# A helical minibinder for a plant lipid kinase

The target is the PIK helical domain of phosphatidylinositol 4-kinase alpha 1 from Arabidopsis thaliana. Its site is a mostly helical surface, with leucine and isoleucine side chains bordered by charged and polar ones.

Target sequence: TEYAKTAFSVDPRIALSVASRFPANASVKSEVTQLVQTNIVDLRTIPEALPYFVTPKNVEENSVLLQQLPHWAACSITQALEFLTPAYKGHPRVMAYVLRVLESYPPERVTFFMPQLVQSLRYDDGRLVEGYLLRATQRSDIFAHILIWHLQGEDVQETPKDGSIDKNAAFQEILPQ

Starting binder, 77 residues: GEESEEEHMTRIRIPAFILFIIMLIFQEKLREEYRKGRHHSPRARYVRMYIRHLRAVVLAMAAIVGNKELITKTLNA

In silico complex, binder last:
């Protein structure tokens, strides 16, 4: 317990790294969570701290800590997509942060995660993900092509019943040359 | 697991609407090419072909879910 506090005082990234390596250690996790939440303003440049205060519990309780999100450095695309899941209930401050993070990346980098983005449309009550997709389409033809391909594939993602028709092959017949 | 019919129709309905909006975006990209005098550029031809493609896809998906409003909007766009 004192080792996490000591590591945190030297460099918060050290304490965060230790906690991430030992996720089953509830004592370390609890101590690092407390350290992050009590020192939150000092950690705004460290996206690795986000999971310790952007939590389903804090979302449910509408914790004032979430007011720090507009000031926070951008996290990875993978972490941003985690915050899009139903566990975070589309909390407005979380969603605003996620969209800012996605906008900070070139749209071509975000395309690697297109299936997950399209999946998130199922929970997109405020049309926030839709808005991002449309803005990224205007910024990048490559993004547009990949998004179109995934969206029209939504009607072919059914499990085939009988060795059914390859709709990708049929779609290829109508693609421009 | 198992997807209900309503969940399936919703899963098609949302992408169909987004594809319609993308078609409108491509139509505006085409208008920009025309304003610049580029009626016959390779880009203008490419965008026209994609608008044609998107129109067909949106109509097919809207028909699957029975969305007459989207069919009408797409035909009139």

Every structure and outcome here is computed, and none has been confirmed by experiment. Each variant is made from the current lead, the best design so far, and its replacements are kept only where stated. Target residues are labelled as such, and all others belong to the binder.

## The second helix and the start of the first

Should p.Met49Ser be considered a downgrade from the starting design? Yes, a predicted downgrade. Met49 has no stable partner, whereas Ser49 rests against target Ile174 and His53 gains contact with target Ala170. These added contacts do not explain the decline.

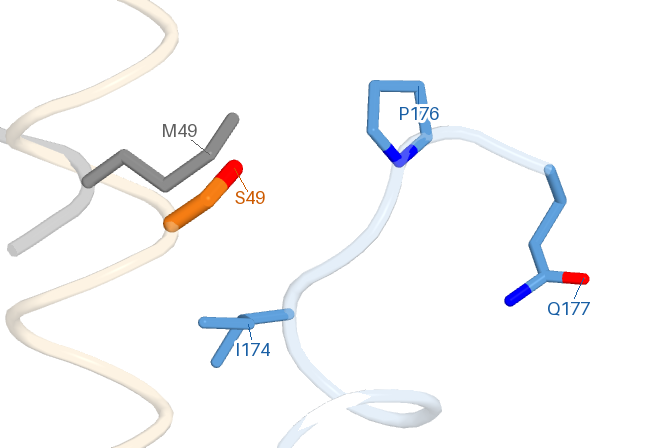
Close-up of p.Met49Ser, with the old side chain gray, the new one orange, and target Ile174, Pro176 and Gln177 blue. Only one of the repeated predictions is pictured each time, with dashes for its possible hydrogen bonds; only those that persist from model to model count as bonds in the text.

Would p.Arg11Asn/p.Met49Trp hurt how this binder sticks? Yes, it is predicted to hurt badly, leaving no reliable binding position. Arg11 normally lies against target Arg122 and forms a salt bridge with target Glu154. Neutral asparagine cannot keep that bridge, but the bulky tryptophan may also be responsible.

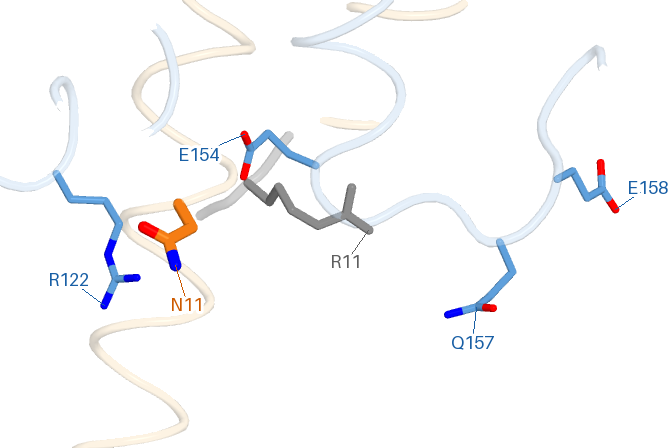
The p.Arg11Asn replacement with target Arg122, Glu154, Gln157 and Glu158.

If I introduce p.Val57His, does binding go down? Yes, predicted binding drops. Val57 touches target Gln152. Histidine keeps that contact, reaches target Lys167 and Phe171, and hydrogen-bonds to target Asp155. However, the binder shifts, so accommodating the ring may cost more than these contacts return.

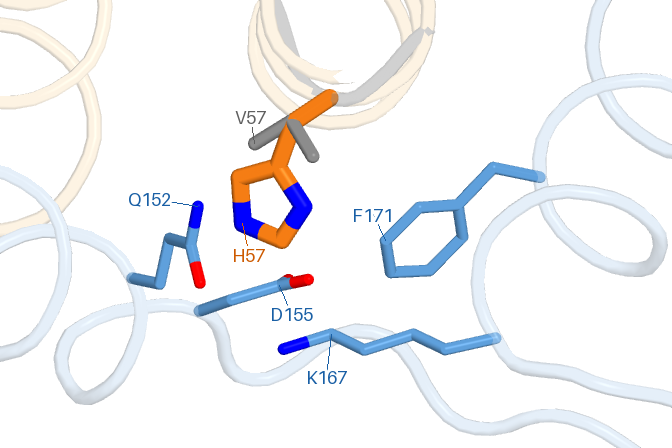
Overlay for p.Val57His with target Gln152, Asp155, Lys167 and Phe171.

Is p.Arg11Gln/p.Pro15Thr/p.His53Asn a downgrade from the current lead? Yes, a large predicted one, and the binder can no longer be placed with confidence. The replacements affect Arg11's salt bridge, Pro15's seat on target Leu151 and His53's hydrogen bond to target Gln152, so no single cause can be assigned.

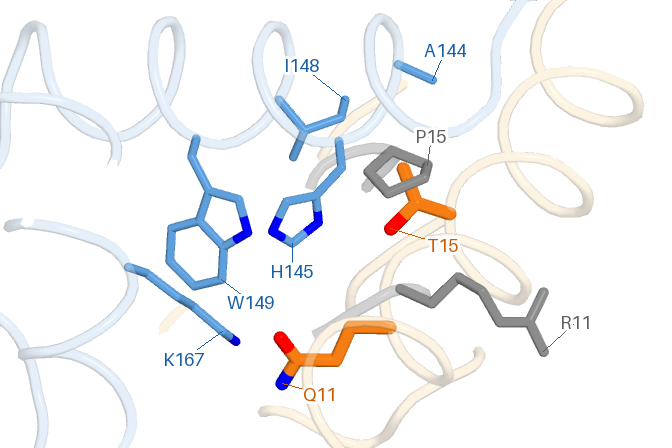
Overlay for p.Arg11Gln/p.Pro15Thr with target Ala144, His145, Ile148 and Trp149.

## The central faces of the helices

Would p.Ile21Lys hurt binding? No, it is predicted to help greatly, and this variant becomes the current lead. Ile21 touches only target Leu134. Lysine preserves that packing and adds a salt bridge to target Glu130, despite the like charge of target Arg127 nearby. Its hydrocarbon stem and charged tip appear to suit this border between nonpolar and acidic surface.

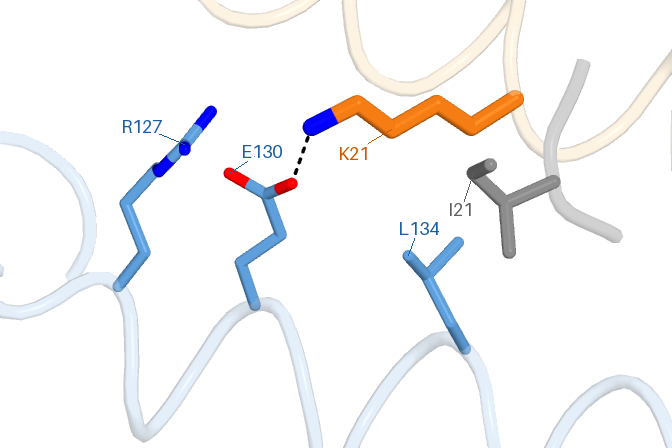
The p.Ile21Lys replacement with target Arg127, Glu130 and Leu134.

Does binding go down with p.Ile18Met/p.Leu19Asn? Yes, modelled binding drops sharply. Ile18 sits against target Leu121, Glu130 and Leu151, and Leu19 against the patch around target Ile148. The variant docks differently, with Met18 lacking a stable partner and Asn19 grazing target Pro115. Together, the replacements probably disrupt the hydrophobic core of the interface.

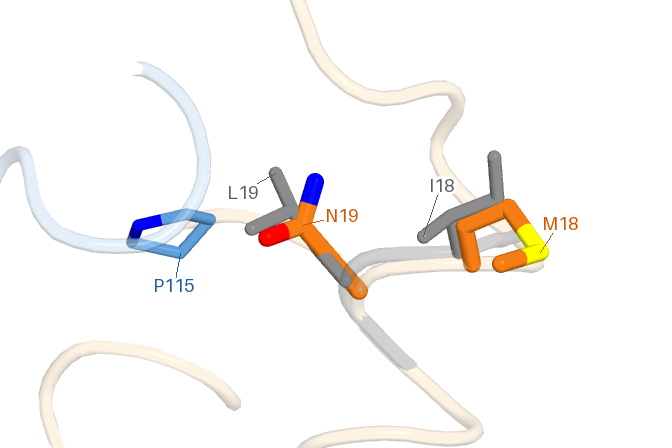
Overlay for p.Ile18Met/p.Leu19Asn with target Pro115.

Should p.Met49Val/p.Tyr50Asn/p.His53Val count as a downgrade? Probably, though the prediction leaves some doubt. Position 49 moves from target Ile174 to Glu173, and position 50 trades contact with target Leu175 for a hydrogen bond to target His145. Val53 cannot keep histidine's hydrogen bond to target Gln152, and Val57 also loses that partner, which may outweigh the gains.

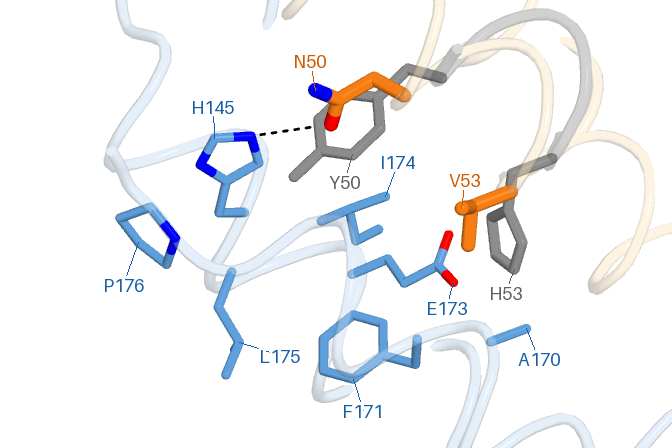
The p.Tyr50Asn/p.His53Val replacements with target His145, Ala170, Ile174 and Leu175.

Would p.Met61Trp weaken the binder's hold? Yes, it is expected to weaken it greatly. Met61 only brushes target Leu151 and Asp155. Tryptophan presses against both and against target Gln152, and hydrogen-bonds to the aspartate. The binder shifts and Ile12 leaves target Asp155, suggesting that the ring is too bulky here.

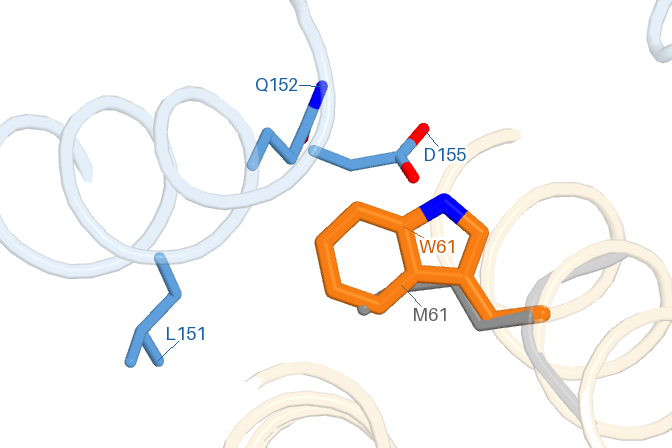
Overlay for p.Met61Trp with target Leu151, Gln152 and Asp155.

If I introduce p.Ile18Val/p.Lys29His, does binding fall? Yes, computed binding falls. The shorter Val18 no longer reaches target Leu121. His29 loses lysine's salt bridge to target Asp141 and its hydrogen bond to the backbone of target Gln138. Either replacement could contribute.

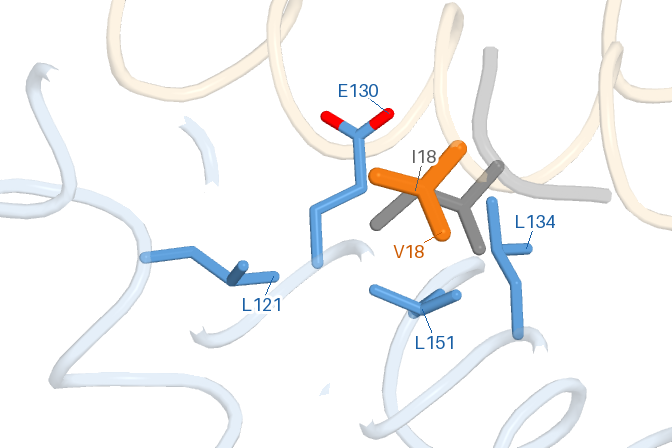
The p.Ile18Val replacement with target Leu121, Glu130, Leu134 and Leu151.

## Along the first helix and its flanks

Is p.His8Arg/p.Phe17Arg/p.Ile64Met a downgrade? No, it is a slight predicted upgrade, and all three replacements are carried forward. Positions 8 and 64 have no lasting target contact before or after. Neither does Phe17, but Arg17 lies along target Arg127 and forms a salt bridge with target Glu130. That bridge is a plausible contributor, although this variant does not isolate it.

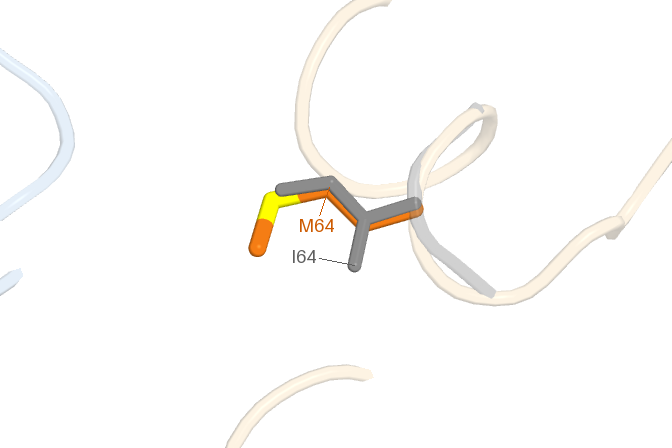
Overlay for p.Ile64Met, with no target residue close enough to draw.

Would p.Thr10Tyr/p.Pro15Leu/p.Ile18Trp hurt binding? Yes, it is predicted to hurt severely, with no dependable docking arrangement. Thr10 has no regular partner, but Pro15 and Ile18 both fit against target Leu151. Enlarging them together may crowd the core, though the three effects cannot be separated.

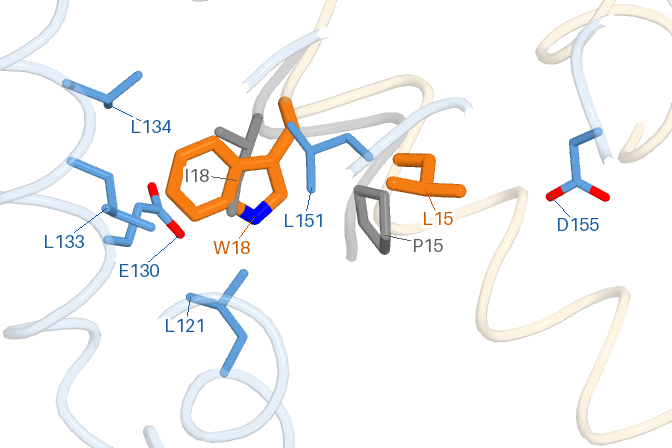
The p.Pro15Leu/p.Ile18Trp replacements with target Leu121, Glu130, Leu134 and Leu151.

Does binding go down if I introduce p.Thr10Arg? No, predicted binding holds steady, and the current lead stays. Like threonine, arginine finds no stable partner in this variant. Contacts appear elsewhere, including a salt bridge from Arg8 to target Asp155, without a clear benefit.

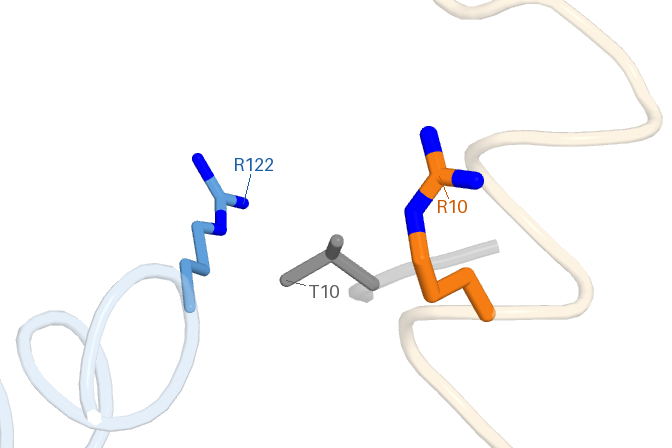
The p.Thr10Arg replacement with target Arg122.

Should p.Arg17Lys be considered a downgrade? Yes, according to the prediction. Lysine retains the charge but loses both the bridge to target Glu130 and the packing against target Arg127. Arginine's longer reach and flat guanidinium group therefore seem to matter beyond charge alone.

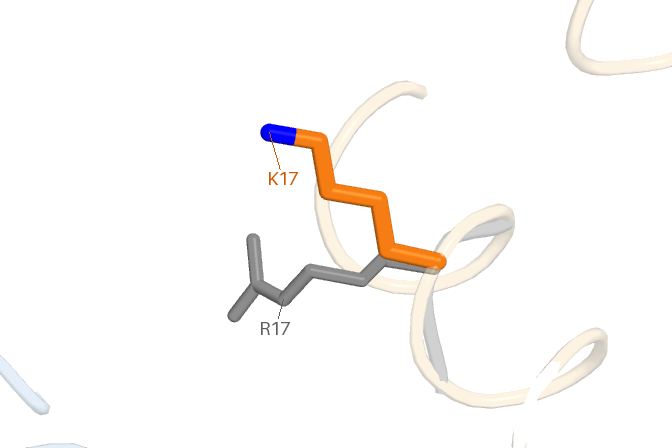
Overlay for p.Arg17Lys, with no target residue close enough to draw.

Would p.Phe26Met hurt how the binder sticks? No, little effect is predicted, and Phe26 stays. Its ring rests on target Ala144, while methionine only skims target Ala144 and Ile148. The binder shifts, and new hydrogen bonds from Lys29 and Tyr46 may offset the lighter packing.

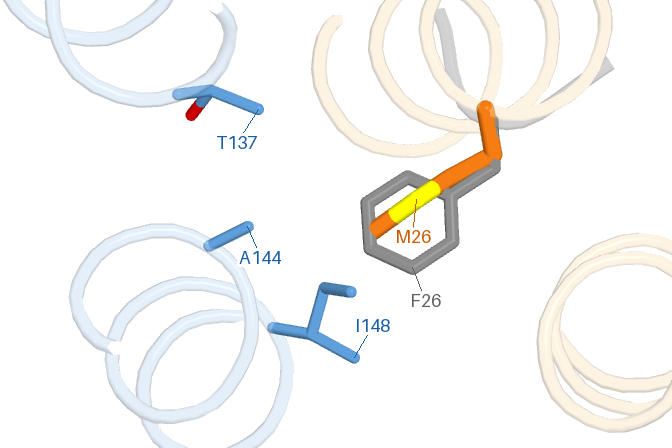
The p.Phe26Met replacement with target Thr137, Ala144 and Ile148.

If I introduce p.Thr10Arg/p.Pro15Ser, does binding go down? No, predicted binding goes up, making this the current lead. Ser15 keeps proline's contact with target Leu151 and adds a hydrogen bond to its backbone. Position 10, previously unengaged, now bonds to the backbone of target Arg122. Since p.Thr10Arg alone changes little, the gain likely depends on serine, alone or with arginine. Serine is small and, unlike proline, can donate hydrogen bonds.

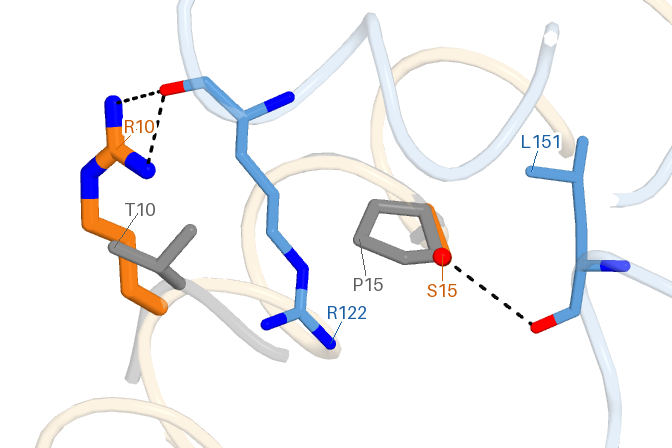
Overlay for p.Thr10Arg/p.Pro15Ser with target Arg122 and Leu151.

## Contacts across both helices

Is p.Arg11Gln/p.His53Asn/p.Val57Ile a downgrade? No, it is modelled as essentially a lateral move and is not kept. Gln11 exchanges a salt bridge with target Asp155 for a hydrogen bond to target Arg122, removing a close pairing of like charges. Asn53 loses the bond to target Gln152 but touches target Ile174, while Ile57 trades target Val156 for Phe171. Two of these replacements also occur in the much poorer Thr15 variant, which casts suspicion on threonine, although the backgrounds differ.

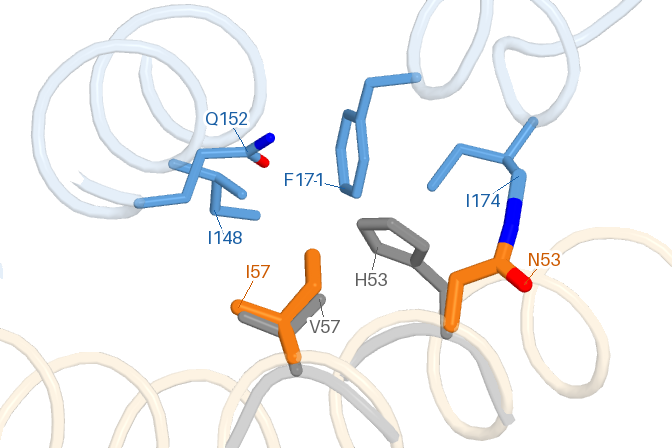
Overlay for p.His53Asn/p.Val57Ile with target Ile148, Gln152, Phe171 and Ile174.

Would p.Arg10His/p.Ile18Val/p.Tyr50Thr hurt binding? No, no real effect is expected, and the current lead stands. His10 and Thr50 lose hydrogen bonds to target Arg122 and His145 respectively, and Val18 loses target Leu121. Neighbors may compensate, as Ile14 reaches target Leu121 and Tyr46 bonds to target His145. Valine's tolerance here hints that His29 is the costlier part of p.Ile18Val/p.Lys29His.

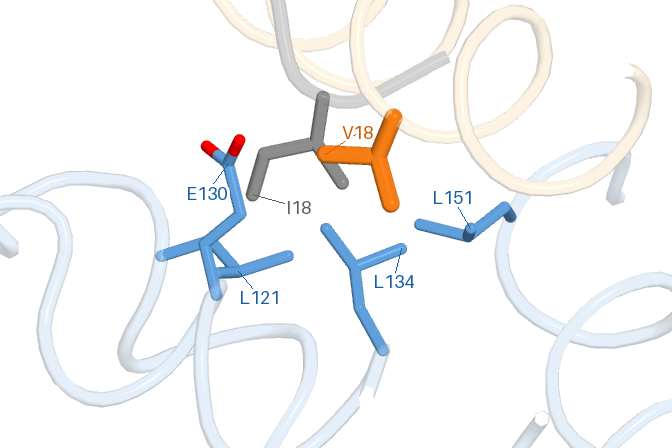
The p.Ile18Val replacement beside target Leu121, Glu130, Leu134 and Leu151.

## The whole interface

The best design carries p.His8Arg/p.Thr10Arg/p.Pro15Ser/p.Phe17Arg/p.Ile21Lys/p.Ile64Met. Its interface is modelled with confidence, and it is predicted to bind far better than the starting design.

Final sequence: GEESEEERMRRIRISARILFKIMLIFQEKLREEYRKGRHHSPRARYVRMYIRHLRAVVLAMAAMVGNKELITKTLNA

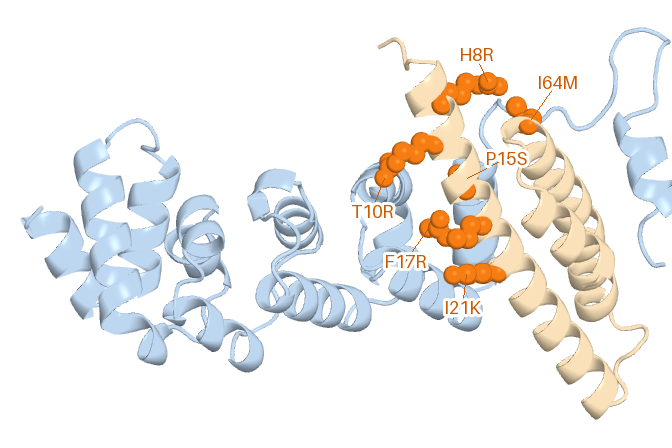
The final complex, with the target pale blue, the binder pale orange and side chains that differ from the start as orange spheres.

The predictions favor a core of medium-sized hydrophobic side chains at binder positions 18, 19, 22 and 25, covering target Leu121, Leu134, Leu147, Ile148 and Leu151. Position 26 accepts phenylalanine or methionine. On the second helix, Tyr50 and Leu54 add packing against target Ile148, and His53 bonds to target Gln152, although positions 50 and 53 tolerate some combined changes.

Around that core, they favor long, positive side chains facing acidic ones. Lys21 beside target Glu130 has the clearest support, followed by arginine rather than lysine at 17 and, less directly, Lys29 beside target Asp141. A small hydrogen-bond donor at 15 is favored in combination with Arg10.

They disfavor histidine at 57, tryptophan at 61 and serine at 49, along with combinations that enlarge 15 and 18 or make 19 polar. Extra contacts alone do not promise better predicted binding, particularly when a larger side chain displaces the binder.